Researcher: How does a nanobody hold a surface where hydrophobic side chains lie among charged groups and backbone that needs hydrogen-bond partners? That is the problem posed by the HTH-type transcriptional regulator CynR, from Gammaproteobacteria.

The target is: MLNTHHLETFKTLVETGSFTQTAQRLGLTQPAVSQHIKKLEQGLGATLLVRHGRTTELTAAGKVLVQHINELENCYARFISQWDKRIAGSKKEMDQLAVG

The starting nanobody is: QVQLQESGGGLVQAGGSLRLSCTTSGFTSDLGRISWFRQAPGEEREFVGAIHLVFGSTDYADSVKGRFTISRDNAKNTFYLQMNSLKTEDTAVYYCAARDITIIDEDNPEELFYWGQGTQVTVSS

Co-folded model of the target and the binder:
Amino acid sequence: MLNTHHLETFKTLVETGSFTQTAQRLGLTQPAVSQHIKKLEQGLGATLLVRHGRTTELTAAGKVLVQHINELENCYARFISQWDKRIAGSKKEMDQLAVG
Amino acid sequence: QVQLQESGGGLVQAGGSLRLSCTTSGFTSDLGRISWFRQAPGEEREFVGAIHLVFGSTDYADSVKGRFTISRDNAKNTFYLQMNSLKTEDTAVYYCAARDITIIDEDNPEELFYWGQGTQVTVSS
């Protein structure tokens, strides 16, 4: 099962385009960022990044993982929307009782 | 061939609003980042804000936070910079830029951008 903290690290790396900026944003060391990526690769059985000269590129598996993270966040957003609707309704009812 | 074209610049009074547009062609990746930069005469180009196309998240420079908003057209080939509560220090040439997020450059991430030609925004007092 993929670790959500490791997924956050990968997402942040893709967002910043830099291992150093990712480490700084997440309060990690650069080796810890690299280790999170390695753990994802081990869990998936595929490399996510490949070096090409001075740059690093996402592999086909890396691109799939980016889209997977996007789908997980969309699913979470839908859950939170449904949750807020239920809790807002319950809170409204409780607030009305408290007036009395 | 990635091409970006800014439009919507012009003259506006301080306190006013203006919406810039950036139309992209040839940039077909859903795995992109669209950024706005600006450059005042005699100054270096500065980051204004960006939107990640996959994640939908936005990021803004502190100097514009709360006043500027980046959004996209449902057709996903046009991006907007809504500028509210404009100040004279916002006067600059505004550039849009596109980046493929599948490429990571530790030393020079800005060199991976495709640039538009810019549009002038002038805020008068």

Modeller: All structures and outcomes here are computed from models of the complex and its interface, not measured. Numbering runs sequentially along each chain, with no antibody scheme. Each step alters the incumbent, the best design so far.

Researcher: What does the swap I103R do in the binder's CDR3?

Modeller: Predicted binding is weaker. I103 rests against target T55, whereas the arginine variant cannot be placed reliably, so its contacts offer no explanation. The starting design stays.

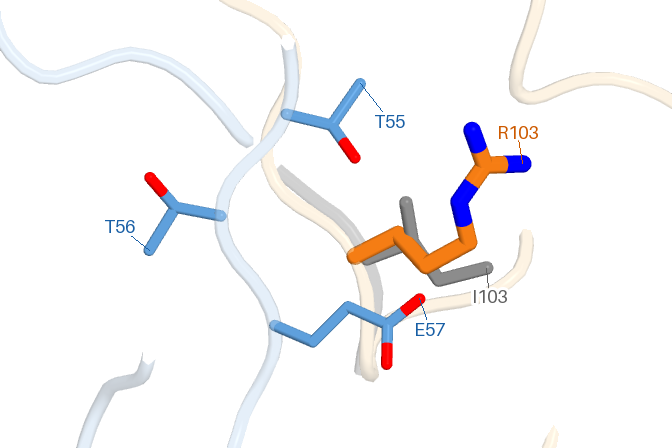
I103R, with the old side chain gray, the new one orange, and target T55, T56 and E57 blue. The close-ups each come from a single predicted structure, whose polar contacts are dashed; the text counts only contacts that most of the models share.

Researcher: What about F55K in CDR2, with R99S and T102R in CDR3?

Modeller: That comes out far behind in the prediction. F55 lies against target K11 and E15, R99 grazes target V14 through G17, and T102 meets target K63 while bonding to the backbone of L58. The variant has no dependable placement. New positive charges near target lysines may hurt, but no swap is isolated.

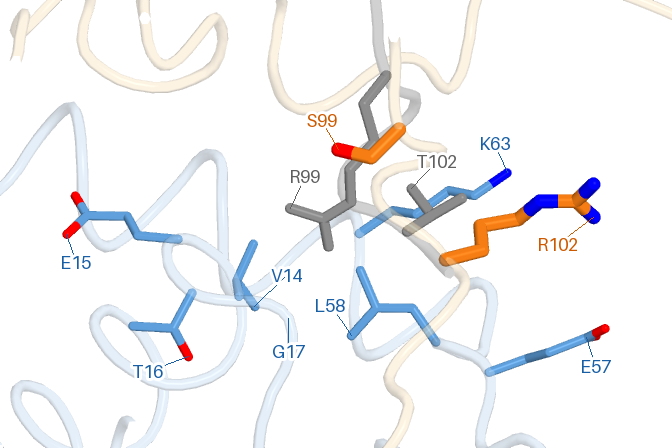
T102R and R99S, with target V14 through G17, L58 and K63.

Researcher: And E106L with N108W, further along CDR3?

Modeller: The pair is predicted to weaken binding. E106 hydrogen-bonds to target S18, T20 and the F19 backbone, while N108 only brushes target R54. The new arrangement is uncertain, though two hydrophobic replacements may suit this polar patch poorly.

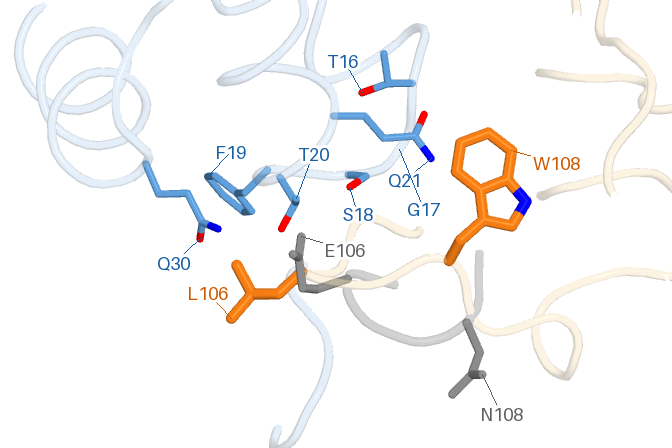
E106L and N108W, with target T16 through Q21.

Researcher: Does R33K in CDR1 matter?

Modeller: Predicted binding is essentially unchanged. Both positive side chains just reach target E15. Binder F55 gains contact with target N70, but the incumbent stays.

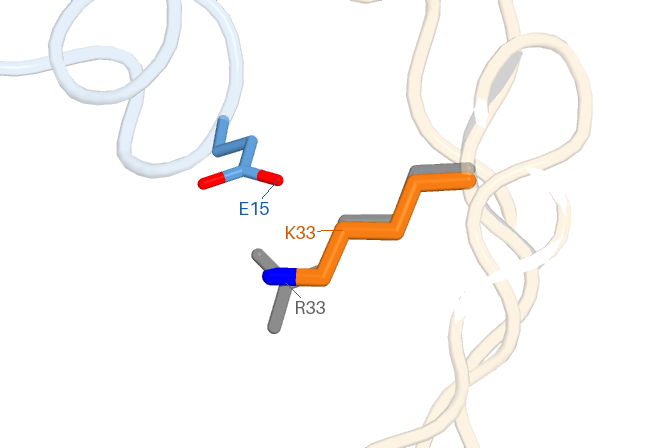
R33K beside target E15.

Researcher: Suppose R33Y comes with T102K and I104K?

Modeller: This is computed to be strongly unfavorable. Beyond altering residues near target E15 and K63, it replaces I104, which nestles among target L13, G17, F19 and T56. Burying a charge there is plausibly costly, though no trustworthy structure confirms it.

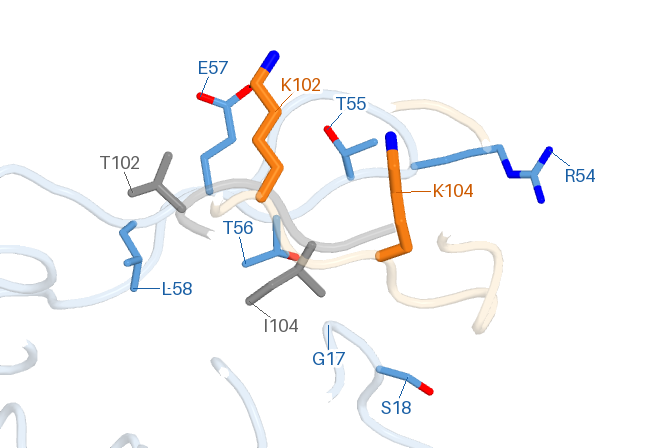
I104K and T102K, with target G17, S18 and R54 through L58.

Researcher: How about I34M, S57T and I104V?

Modeller: They come out behind in the prediction. I34 in CDR1 and S57 in CDR2 have no consistent target contact, and the variant's position is unresolved. Valine may underfill the space that I104 occupies, or the other swaps may disturb the loops.

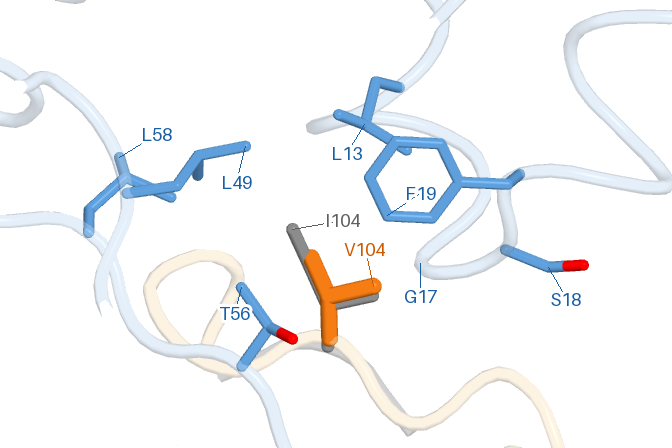
I104V among target L13, G17, F19 and T56.

Researcher: And I104M alone?

Modeller: It is predicted to strengthen binding and gives the new incumbent. Methionine keeps the backbone bond to target T56 and contact with L13 and G17, trading F19 for V14. Its flexible hydrophobic chain may let the binder settle differently: F55 reaches target N70, I103 meets target E57, and D59 forms a salt bridge with target R25. Binder D105 loses its backbone bond to target G17.

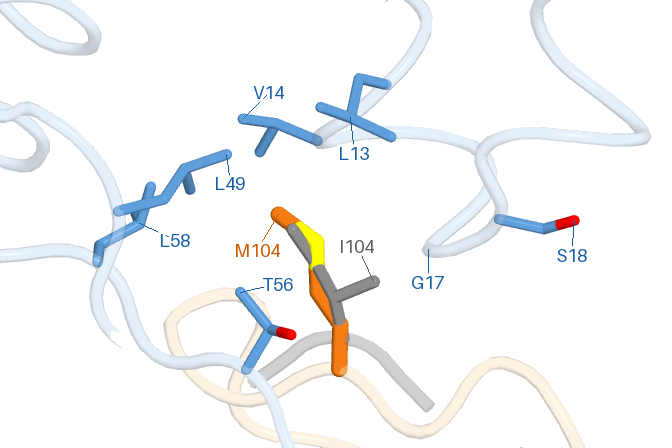
I104M among target L13, V14, G17 and T56.

Researcher: What follows from I101L, T102A and D105V in CDR3?

Modeller: Predicted binding is much stronger, and all three are carried forward. V105 gives up aspartate's salt bridge to target R54 but pairs its backbone with target G17 and F19. A102 keeps its backbone bond to target L58 while leaving K63, and L101 touches target V14 more lightly than isoleucine. Better backbone pairing may outweigh the lost salt bridge, but the credit belongs to the set.

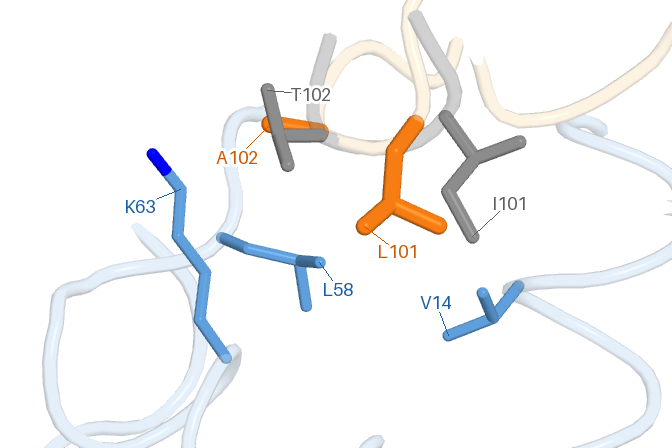
T102A and I101L, with target V14, L58 and K63.

Researcher: How does R33H with V105F fare?

Modeller: It falls far behind in the prediction. Histidine loses the hydrogen bond that R33 now makes to the backbone of target E15. F105 keeps its backbone bonds and meets target T55, but neighboring binder E106 loses bonds to target S18 and F19. The ring may displace the loop.

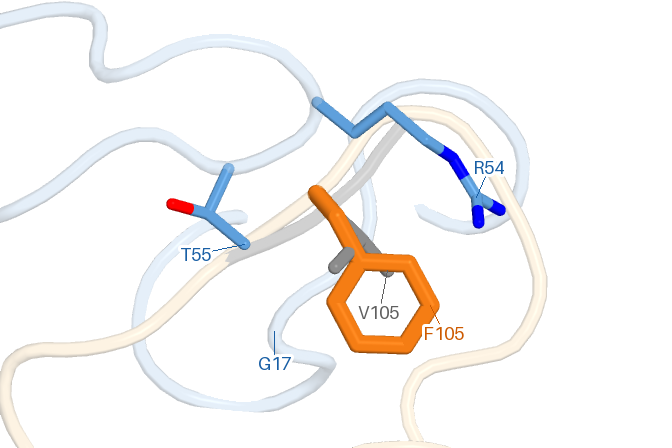
V105F near target G17, R54 and T55.

Researcher: What does R99H do by itself?

Modeller: The prediction is about level, so R99 stays. Arginine's hydrogen bonds to the backbone of target V14 and E15 give way to a faint contact with G17, which suggests those bonds are dispensable.

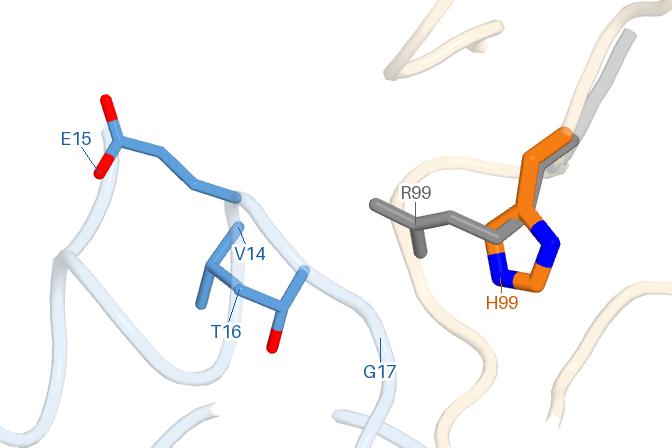
R99H beside target V14 through G17.

Researcher: And H52Y in CDR2 with V105L?

Modeller: Predicted binding is much weaker. Y52 retains histidine's contact with target E15 and adds a hydrogen bond to target R25. L105 touches target F19, R51, R54 and T55, but its backbone now pairs with R54 instead of G17 and F19. The added contacts apparently cannot compensate for that rearrangement.

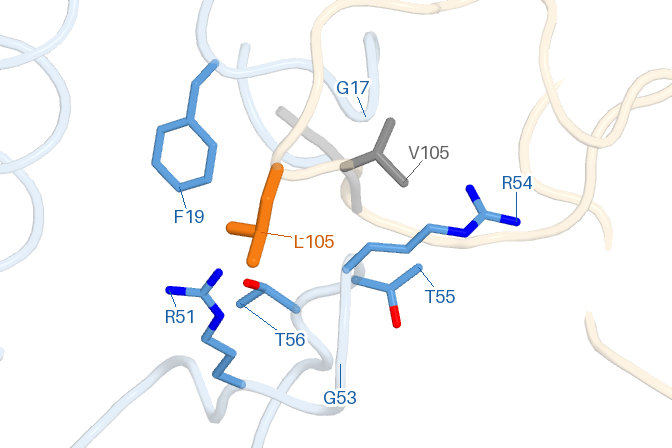
V105L with target G17, F19, R51, R54 and T55.

Researcher: What if H52L accompanies P109L in CDR3?

Modeller: That step is computed to be highly unfavorable. L52 loses contact with target E15, and binder S57 loses its hydrogen bond to the same residue. L109 still lies against target G17 and S18, though it lacks proline's rigidity. Either change could be responsible.

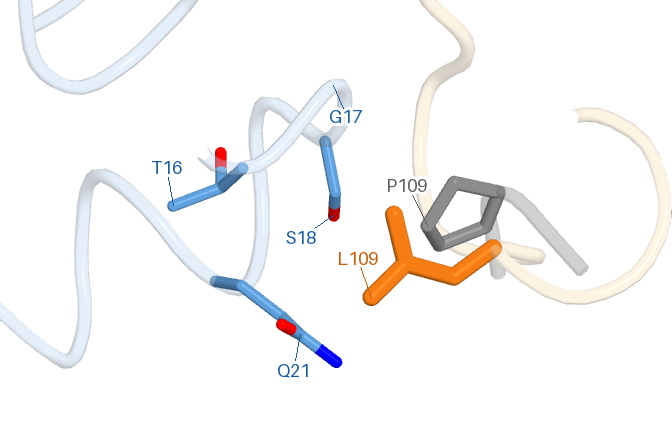
P109L beside target T16, G17, S18 and Q21.

Researcher: What happens with V105N, E106F and L112Y, all in CDR3?

Modeller: They are predicted to weaken binding greatly, and the nanobody shifts on the target. Binder positions 105 and 106 lose their backbone bonds to target G17 through T20, position 112 leaves target T55, and A102 loses its bond to target L58. The loop seems to slip out of register.

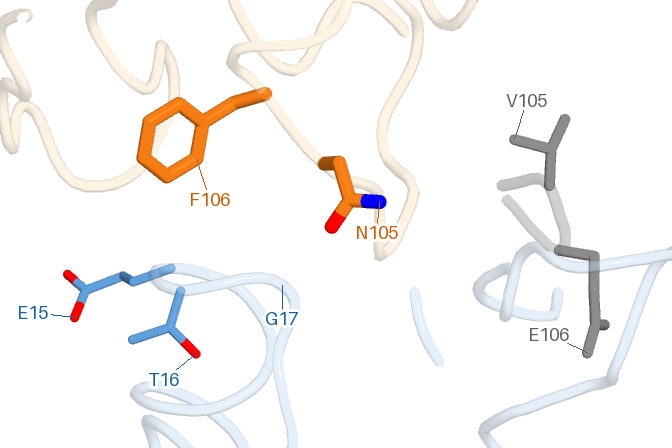
E106F and V105N near target E15, T16 and G17, with the old binder laid onto the new pose.

Researcher: What about going back with M104I?

Modeller: There is no real difference in predicted binding, and M104 stays. Isoleucine contacts target F19 and T56 in place of L49 and L58, keeping L13, G17 and the backbone bond to T56. Methionine's earlier advantage therefore appears to depend on the surrounding loop.

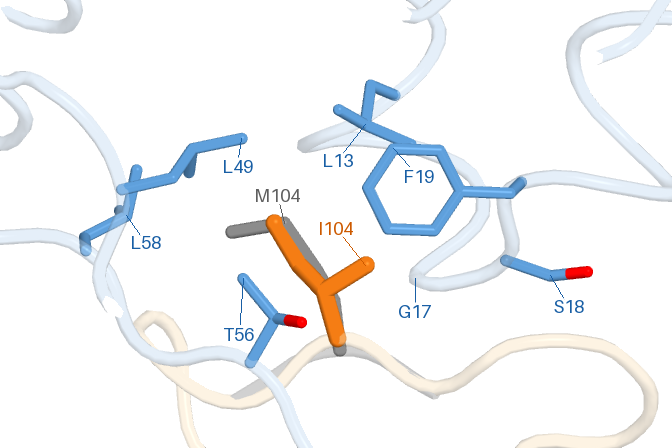
M104I among target L13, F19, L49, T56 and L58.

Researcher: And R99K together with I103R?

Modeller: The pair comes out ahead in the prediction and joins the incumbent. K99 gives up the bonds to target V14 and E15 and only skims G17. R103 leaves target T55 but stays against E57, where opposite charges may help, although no salt bridge appears. Binder A102 also gains target E57, and P109 gains target Q21. Since I103R alone is unfavorable in the starting model, its effect probably depends on K99 or the intervening swaps.

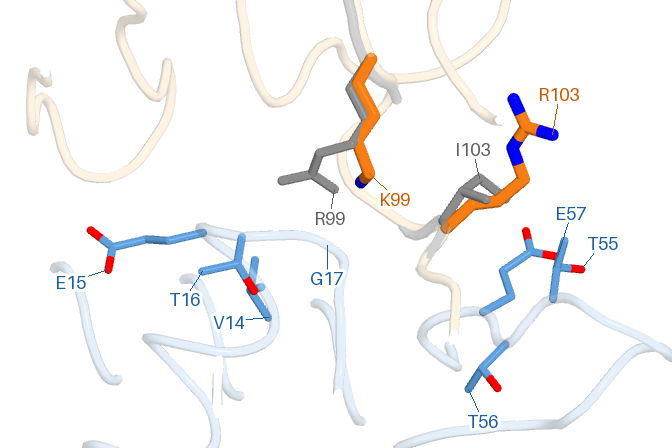
I103R and R99K, with target V14 through G17 and T55 through E57.

Researcher: How do E106D, E111D and F113Q fare in CDR3?

Modeller: Predicted binding is far weaker. D106 loses the backbone bonds to target S18, F19 and T20, and D111 loses the salt bridge to target R54. Neither residue at binder position 113 makes lasting target contact. Both acids keep their charge, so reach or loop shape may be what matters.

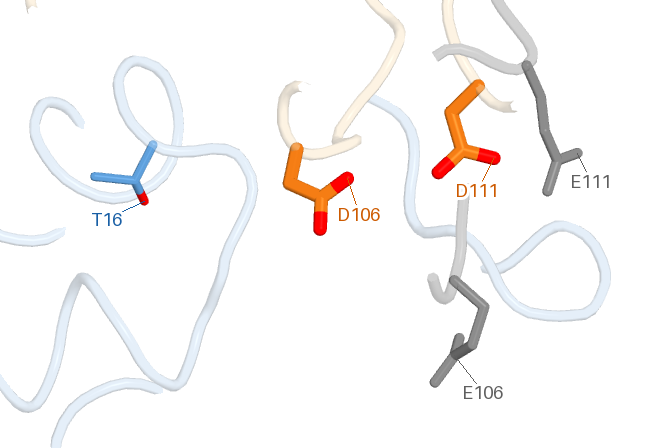
E106D and E111D with target T16, the old binder laid onto the new pose.

Researcher: What does R33E do?

Modeller: It is computed to be unfavorable, so R33 stays. The hydrogen bond to the backbone of target E15 disappears, as does binder A102's contact with target E57. Glutamate cannot donate that bond and may be repelled by E15, consistent with positively charged lysine being tolerated earlier.

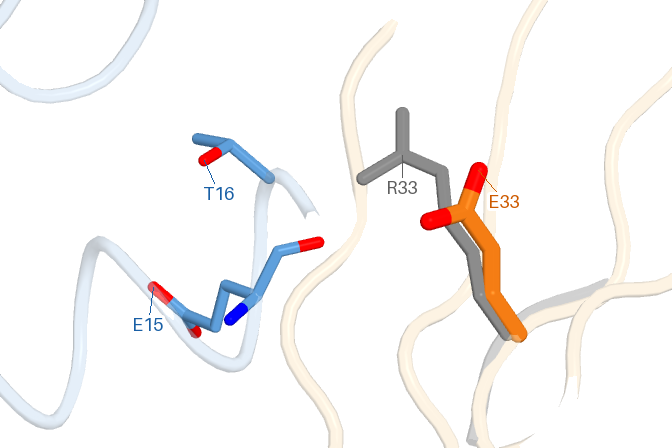
R33E beside target E15 and T16.

Researcher: Which design is best overall?

Modeller: The one carrying R99K, I101L, T102A, I103R, I104M and D105V. Its predicted binding is much stronger than the starting design's, and its interface is modelled with confidence.

Its sequence is: QVQLQESGGGLVQAGGSLRLSCTTSGFTSDLGRISWFRQAPGEEREFVGAIHLVFGSTDYADSVKGRFTISRDNAKNTFYLQMNSLKTEDTAVYYCAAKDLARMVEDNPEELFYWGQGTQVTVSS

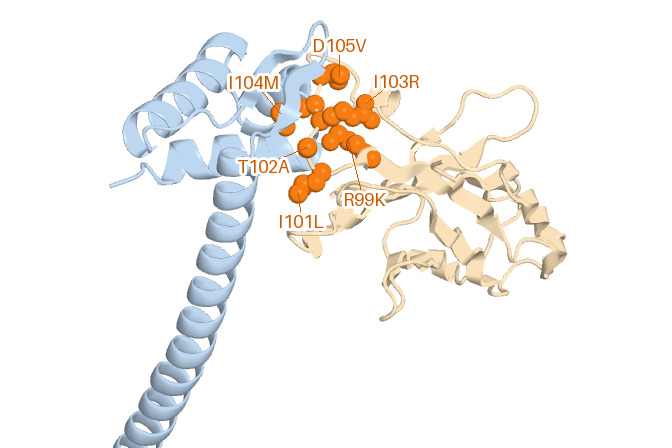
The final complex, with the target pale blue, the binder pale orange, and side chains that differ from the start as orange spheres.

Researcher: So what does this target want from a binder?

Modeller: The predictions favor a CDR3 that pairs its backbone with two stretches of the target. Binder A102 and M104 bond to the target strand at L58 and T56, while binder V105, E106 and D107 bond along target G17 through T20.

For side chains, they favor hydrophobic methionine or isoleucine at binder position 104, facing target L13 and F19, along with small A102, compact V105, rigid P109 and full-length glutamates at 106 and 111, the latter reaching target R54. Around target E15 they favor positive R33 and polar H52 and S57, with aromatic F55 lying across target V14, V66 and I69. Binder position 99 tolerates change, while R103 suits only some contexts.

They disfavor an acid at binder position 33 and combinations that put lysine or valine at 104, long positive side chains at 55 or 102, larger or polar residues at 105, or replacements at 52 or 106. Most of those warnings come from grouped swaps, so they apply less certainly to each swap alone.